The target here is a DUF2470 domain-containing protein from Cyanophyceae, and the binder is a nanobody of 114 residues. Every structure and every outcome described below was computed; none was measured in the laboratory, so whether any of these designs really binds is unknown. Residues are numbered sequentially along each chain as shown, not by an antibody numbering scheme.

Target sequence: MSEPITTTISDRICKHMNEDHSEAIVLYAKVFGNTPEAETAQMINIDPEGMNLSVQIKGETIPIRVTFDHPLKDAEDAHHTLIDMVKQARKS

Starting nanobody sequence: QVQLVESGGGLVQAGGSLRLSCAASGSLRGVDSEGWYRQAPGKQRELVAAILWFDLIKYADSVKGRFTLSRDNAKNTVYLQMNSLKPEDTAVYYCNVEGPYTYWGQGTQVTVSS

In its modelled complex, the starting design sat against helical parts of the target, with H21 in a neighboring loop. Most of the contact came from CDR2. W53 lay against the target's H16, M17, H21, H79, L82 and I83, and its backbone hydrogen-bonded to H79. Next to it, F54 reached I13, H16, M17, A78, H79 and L82, while its backbone hydrogen-bonded to R12. L52 touched E76 and H79, L56 rested on A75 and E76, and K58 formed a salt bridge with E76. From CDR1, D32 contacted I83. CDR3 contributed little. This sequence was the first parent, and each design below was compared with the best sequence found up to that point.

The first design carried the substitution W53M, in the middle of CDR2. It is predicted to strengthen binding. The methionine kept most of the tryptophan's contacts, touching the target's H16, M17, H21, H79 and I83, and its backbone still hydrogen-bonded to H79. Contact with L82 was lost, both at this position and from neighboring F54. The contact list therefore does not explain the gain, although a slimmer, flexible side chain that is still hydrophobic may fit this surface more easily than a bulky indole. W53M became part of the parent sequence.

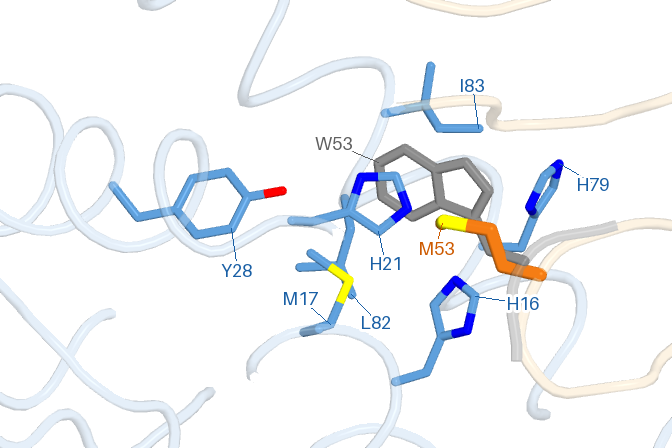
Close-up of W53M in CDR2, with the old side chain in gray, the new one in orange and target residues, including H16, H21, H79 and I83, in blue. The close-ups each come from a single predicted structure, whose polar contacts are dashed; some don't hold up in repeat predictions, and the text doesn't count them.

The next design changed two neighboring CDR3 residues, G99I/P100A. Predicted affinity decreased sharply. In the parent, G99 had no steady contact with the target and P100 only grazed R90, so little direct contact was at stake. With both substitutions in place, the model no longer settled on a trustworthy placement of the nanobody. One possible reason is that replacing a glycine and a proline, two residues with unusual backbone behavior, disturbed the loop's shape. The pair was tested together, so neither change can be blamed alone, and the parent stayed as it was.

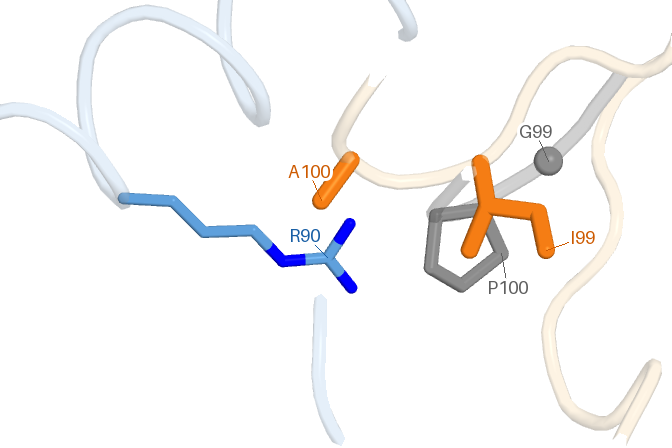
Close-up of G99I/P100A in CDR3, with the target's R90.

V31Q/L56N then placed a polar amide in CDR1 and another in CDR2. This design ranked far worse than the parent. V31 had made only slight contact with the target's H21, whereas L56 had rested on A75 and E76. The new complex had no reliable pose from which to read replacement contacts. Losing a hydrophobic side chain beside A75 probably hurt, but the double change leaves the share of each substitution unknown. The parent was kept.

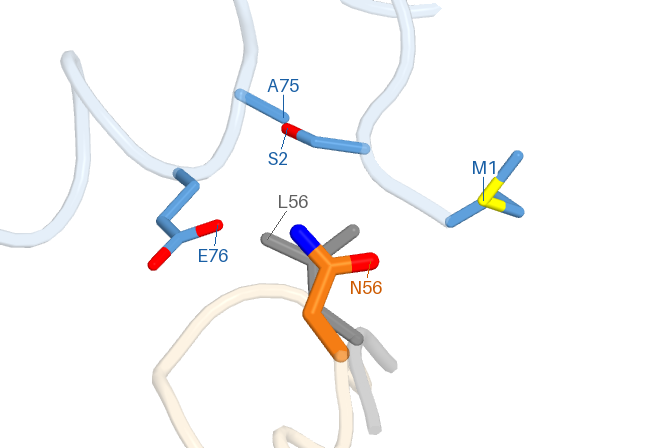
Close-up of L56N in CDR2, with the target's A75 and E76 among the residues drawn.

D55G removed an acidic side chain from CDR2. The substitution is predicted to weaken binding, though not to ruin it. D55 had brushed the target's R12, and glycine made no steady contact at all. Losing a negative charge close to a positively charged arginine is a plausible cause, but the original contact was faint. D55 remained in the parent.

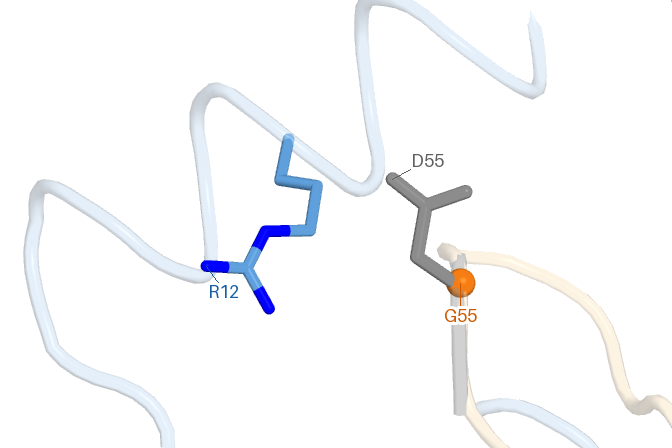
Close-up of D55G in CDR2, with the target's R12.

F54N came next, also in CDR2. Predicted affinity fell by a large margin. In the parent, F54 touched the target's I13, H16, M17, A78 and H79, a mostly hydrophobic surface with two histidines in it. Asparagine is smaller and polar, so it probably could not replace that contact, and the model gave no dependable pose. The parent kept its phenylalanine.

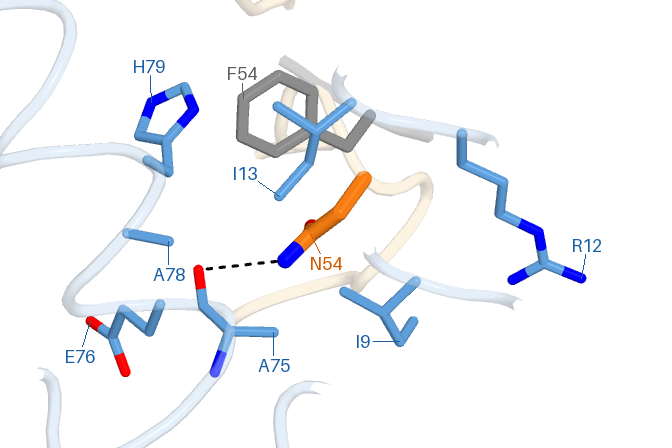
Close-up of F54N in CDR2, with target residues including I13, A78 and H79.

G30N/G99D altered one glycine in CDR1 and another in CDR3. The design ranked worse. N30 grazed the target's D20 and H21 just as G30 had, and position 99 had no steady contact either before or after. The contacts do not account for the decline, and the pairing hides which substitution caused it. Neither was carried forward.

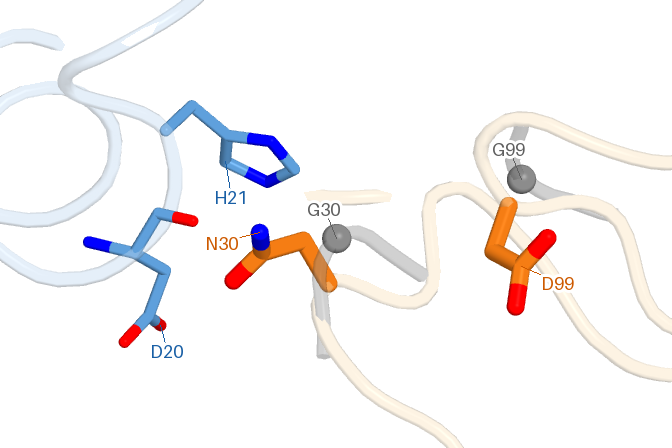
Close-up of G30N/G99D, with the target's D20 and H21.

G30P returned to the CDR1 glycine on its own. It is predicted to be beneficial. Proline made the same slight contact with the target's D20 and H21 that glycine had made, so the gain did not come from any visible new interaction. Proline restricts the backbone more than glycine does, and a steadier loop is one possible explanation. G30P joined W53M in the parent sequence.

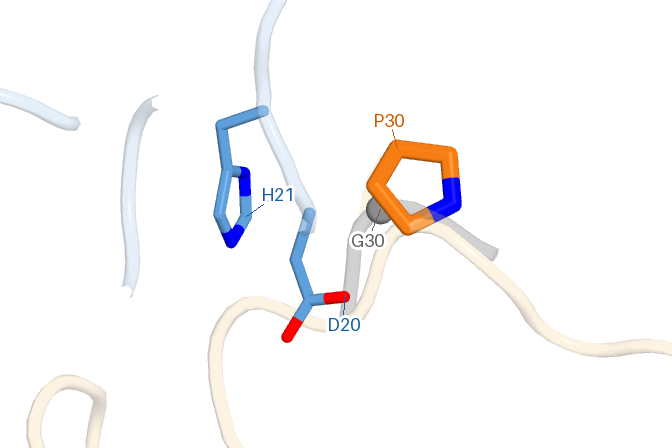
Close-up of G30P in CDR1, with the target's D20 and H21.

R29K/P30F changed two adjacent CDR1 residues in that new parent. Binding is predicted to be far weaker. R29 had formed a salt bridge with the target's D20, while P30 only skimmed D20 and H21. Lysine keeps the positive charge, so charge alone does not explain the loss; the bulky phenylalanine may have been hard to accommodate. No confident placement emerged, and the two effects cannot be separated. The parent was unchanged.

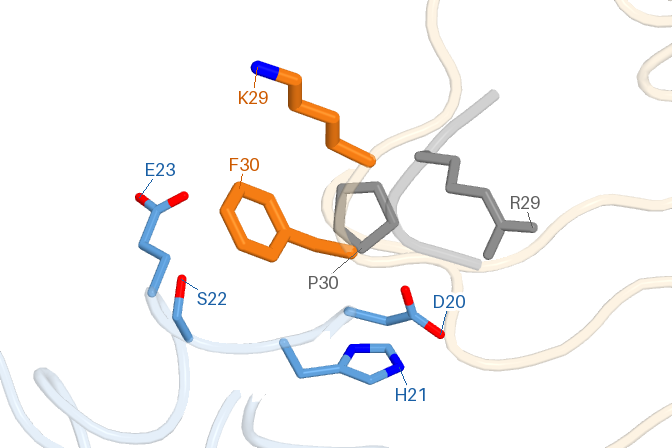
Close-up of R29K/P30F in CDR1, with target residues including D20 and H21.

F54Q tried a longer amide at the central CDR2 phenylalanine. It ranked far below the parent. Glutamine is closer to phenylalanine in length than asparagine is, but it is still polar, and the model again found no convincing pose. Extra reach evidently did not make up for the lost hydrophobic ring beside I13, M17 and A78. F54 stayed.

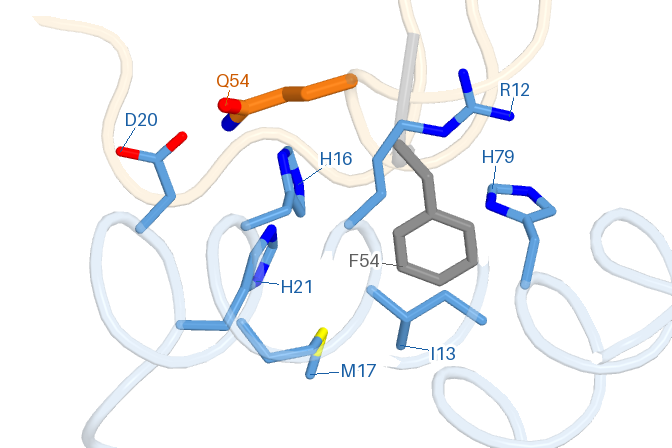
Close-up of F54Q in CDR2, with the variant laid onto the earlier design's pose and target residues including I13, H16 and H79.

M53F put an aromatic ring back at position 53. The substitution is predicted to be strongly deleterious. M53 had been touching the target's H16, M17, H21, H79 and I83, with its backbone hydrogen-bonded to H79; the phenylalanine variant gave no pose firm enough to compare. Both side chains are hydrophobic, so the difference may lie in shape, with a rigid ring less adaptable than methionine's flexible chain. M53 was retained.

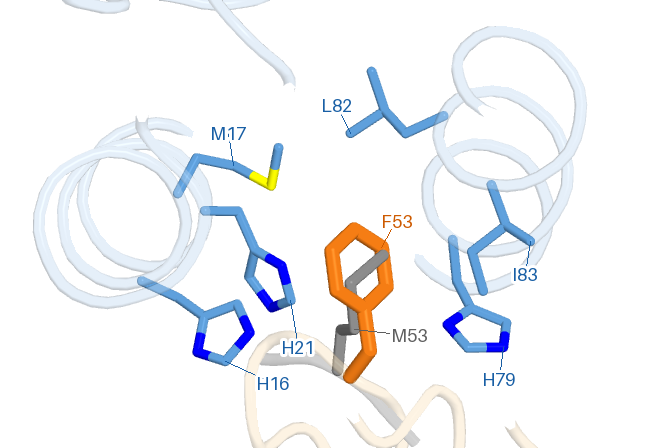
Close-up of M53F in CDR2, with target residues including H16, H21, H79 and I83.

R29Y replaced the CDR1 arginine with tyrosine. This design ranked worse than the parent. The salt bridge between R29 and the target's D20 disappeared, and Y29 found no steady contact in its place. Tyrosine carries no positive charge to pair with the aspartate, which likely explains at least part of the decline. The parent kept R29.

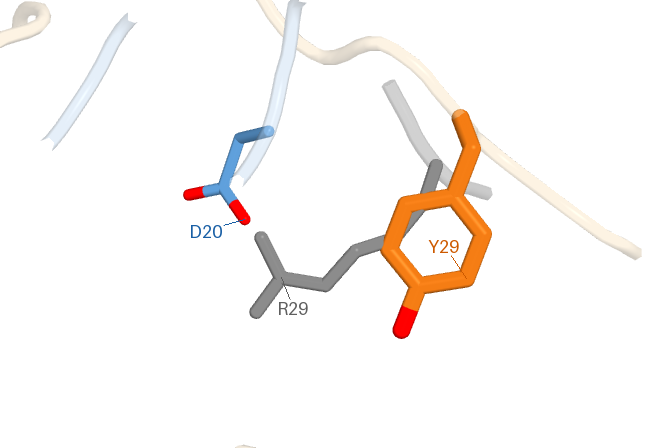
Close-up of R29Y in CDR1, with the target's D20.

F54L tested a side chain that was hydrophobic but not aromatic. Predicted affinity dropped steeply once more, and again no trustworthy pose resulted. Leucine shares phenylalanine's greasy character but is smaller and has no ring, so hydrophobicity alone appears not to be enough against I13, H16, M17, A78 and H79. The parent was left alone.

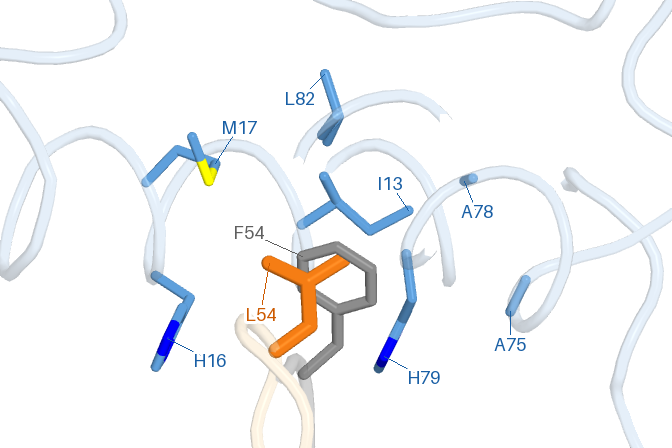
Close-up of F54L in CDR2, with target residues including I13, H16, M17 and H79.

D32Y/L56I combined a CDR1 substitution with one in CDR2. Together they are predicted to strengthen binding. D32 had contacted only the target's I83; Y32 touched H21 as well as I83 and formed a hydrogen bond with R90. At position 56, isoleucine rested on A75 and E76 just as leucine had, and F54 regained its contact with L82. The larger aromatic side chain at position 32 probably helped, since most of the new contact was there, but the substitutions were not tested separately. Both entered the parent sequence.

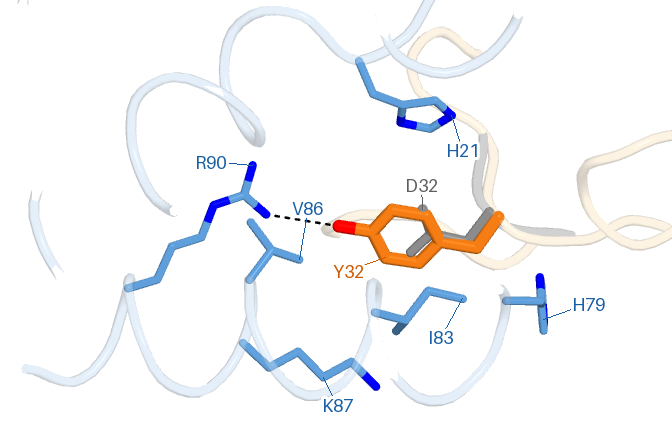
Close-up of D32Y in CDR1, with target residues including H21, I83 and R90.

P30G reversed the earlier CDR1 change within this updated parent. It is predicted to be neutral. Glycine and proline made the same slight contact with the target's D20 and H21. Whatever advantage proline gave earlier was no longer evident here, so its value seems to depend on the rest of the sequence. The parent kept P30.

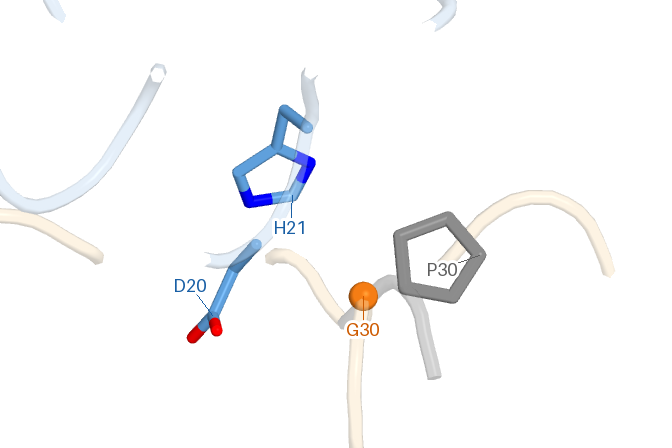
Close-up of P30G in CDR1, with the target's D20 and H21.

F54H offered a ring of a different kind, aromatic but more polar. The design ranked far worse. F54 was then touching the target's I13, H16, M17, A78, H79 and L82, and histidine yielded no reliable pose in which to trace those contacts. Being aromatic was apparently not sufficient without phenylalanine's hydrophobic character. F54 was kept.

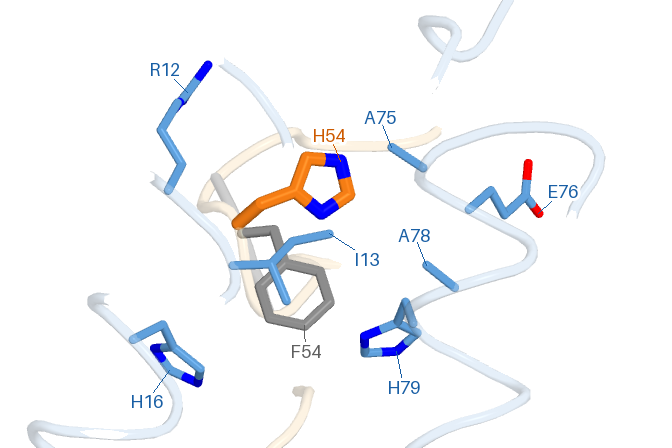
Close-up of F54H in CDR2, with target residues including I13, H16, A78 and H79.

D55G was tried again, now in the improved parent. This time its predicted effect was negligible. The slight contact with the target's R12 vanished as before, yet the ranking hardly moved. The aspartate's contribution therefore looks small and dependent on context. The parent was not changed.

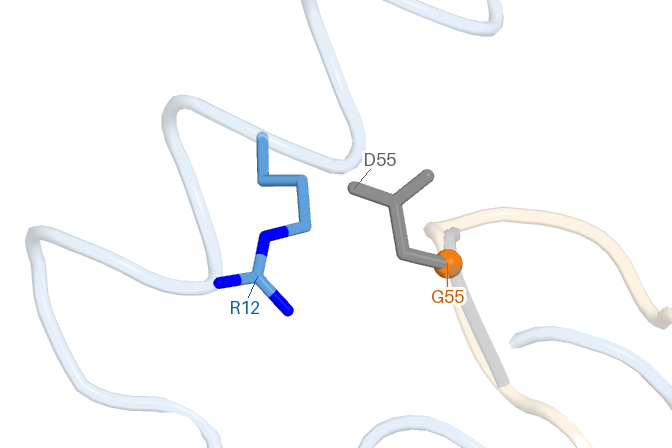
Close-up of D55G in CDR2, with the target's R12.

M53Y/P100Q paired a CDR2 substitution with one in CDR3. Binding is predicted to be much weaker. Y53 actually touched more of the target than M53 had, reaching M17, H21, H79, L82 and I83, with backbone hydrogen bonds to H16 and H79. Meanwhile I56 lost its contacts with A75 and E76, and Q100 lost the faint touch on R90 that P100 had made. A shift that cost I56 its place may have outweighed the gains, but the two substitutions cannot be told apart. Neither was adopted.

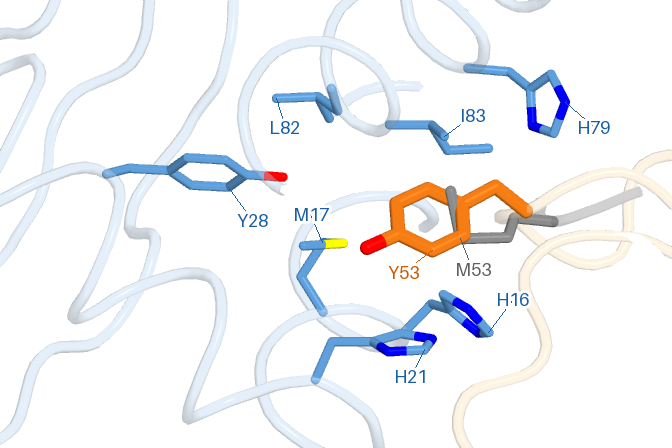
Close-up of M53Y in CDR2, with target residues including H16, M17, H21, H79 and I83.

I56L/Y101V restored leucine in CDR2 and altered a CDR3 tyrosine. The pair left predicted affinity about level. L56 covered A75 and E76 as I56 had, and position 101 had no steady contact with either residue. Elsewhere, the binder's E98 gained a salt bridge with the target's K87, while F54 lost contact with L82. Those changes may have offset each other, though the contacts cannot prove it. The parent stood.

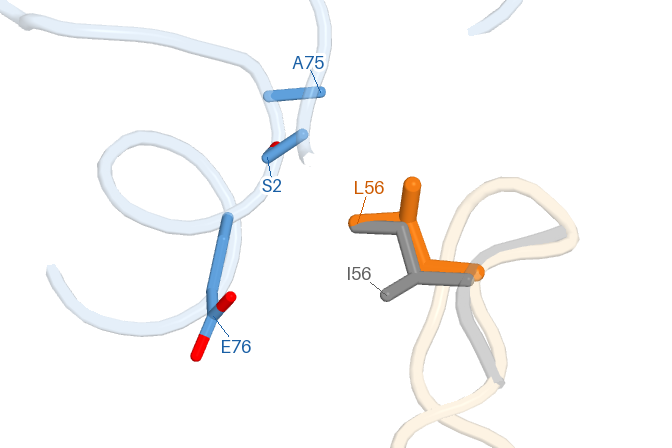
Close-up of I56L in CDR2, with the target's A75 and E76 among the residues drawn.

The best design overall was therefore the parent carrying G30P, D32Y, W53M and L56I, which ranked far better than the starting design in the predictions.

Final nanobody sequence: QVQLVESGGGLVQAGGSLRLSCAASGSLRPVYSEGWYRQAPGKQRELVAAILMFDIIKYADSVKGRFTLSRDNAKNTVYLQMNSLKPEDTAVYYCNVEGPYTYWGQGTQVTVSS

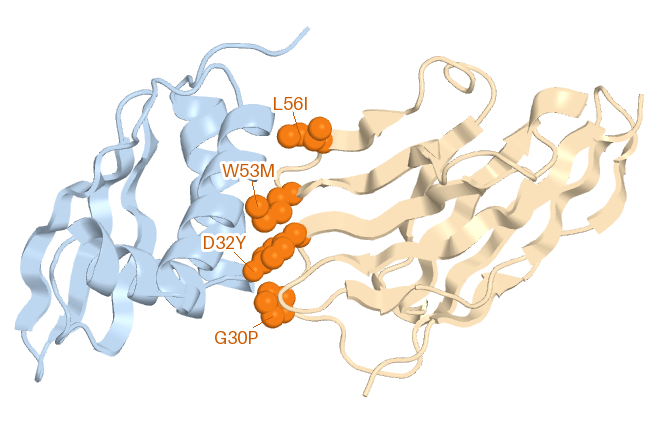
The whole final complex, with the target in pale blue, the binder in pale orange and the side chains that differ from the start shown as orange spheres.

Taken together, the predictions favor a binder that presents a hydrophobic CDR2 to this helical surface. Position 54 is the clearest case: phenylalanine sat among I13, H16, M17, A78, H79 and L82, and asparagine, glutamine, leucine and histidine were all far worse, so a side chain both aromatic and hydrophobic is favored. Position 53 favored flexible methionine over tryptophan and phenylalanine; tyrosine also fared badly, though only alongside P100Q. Position 56 suits leucine or isoleucine against A75 and E76, while asparagine there is suspect, having been tested only with V31Q. L52 and K58 were never varied, but the contacts support keeping L52 against E76 and H79, and a positive charge at 58 to pair with E76.

In CDR1, the predictions favor arginine at position 29, opposite D20, and probably tyrosine at 32, near H21, I83 and R90, though tyrosine arrived together with L56I. Position 30 tolerated glycine or proline, and D55 mattered little in the later parent. CDR3 made few contacts, yet G99I/P100A was costly, so paired changes there call for caution. Above all, the predictions advise against polar or smaller replacements at position 54 and against aromatic rings at position 53.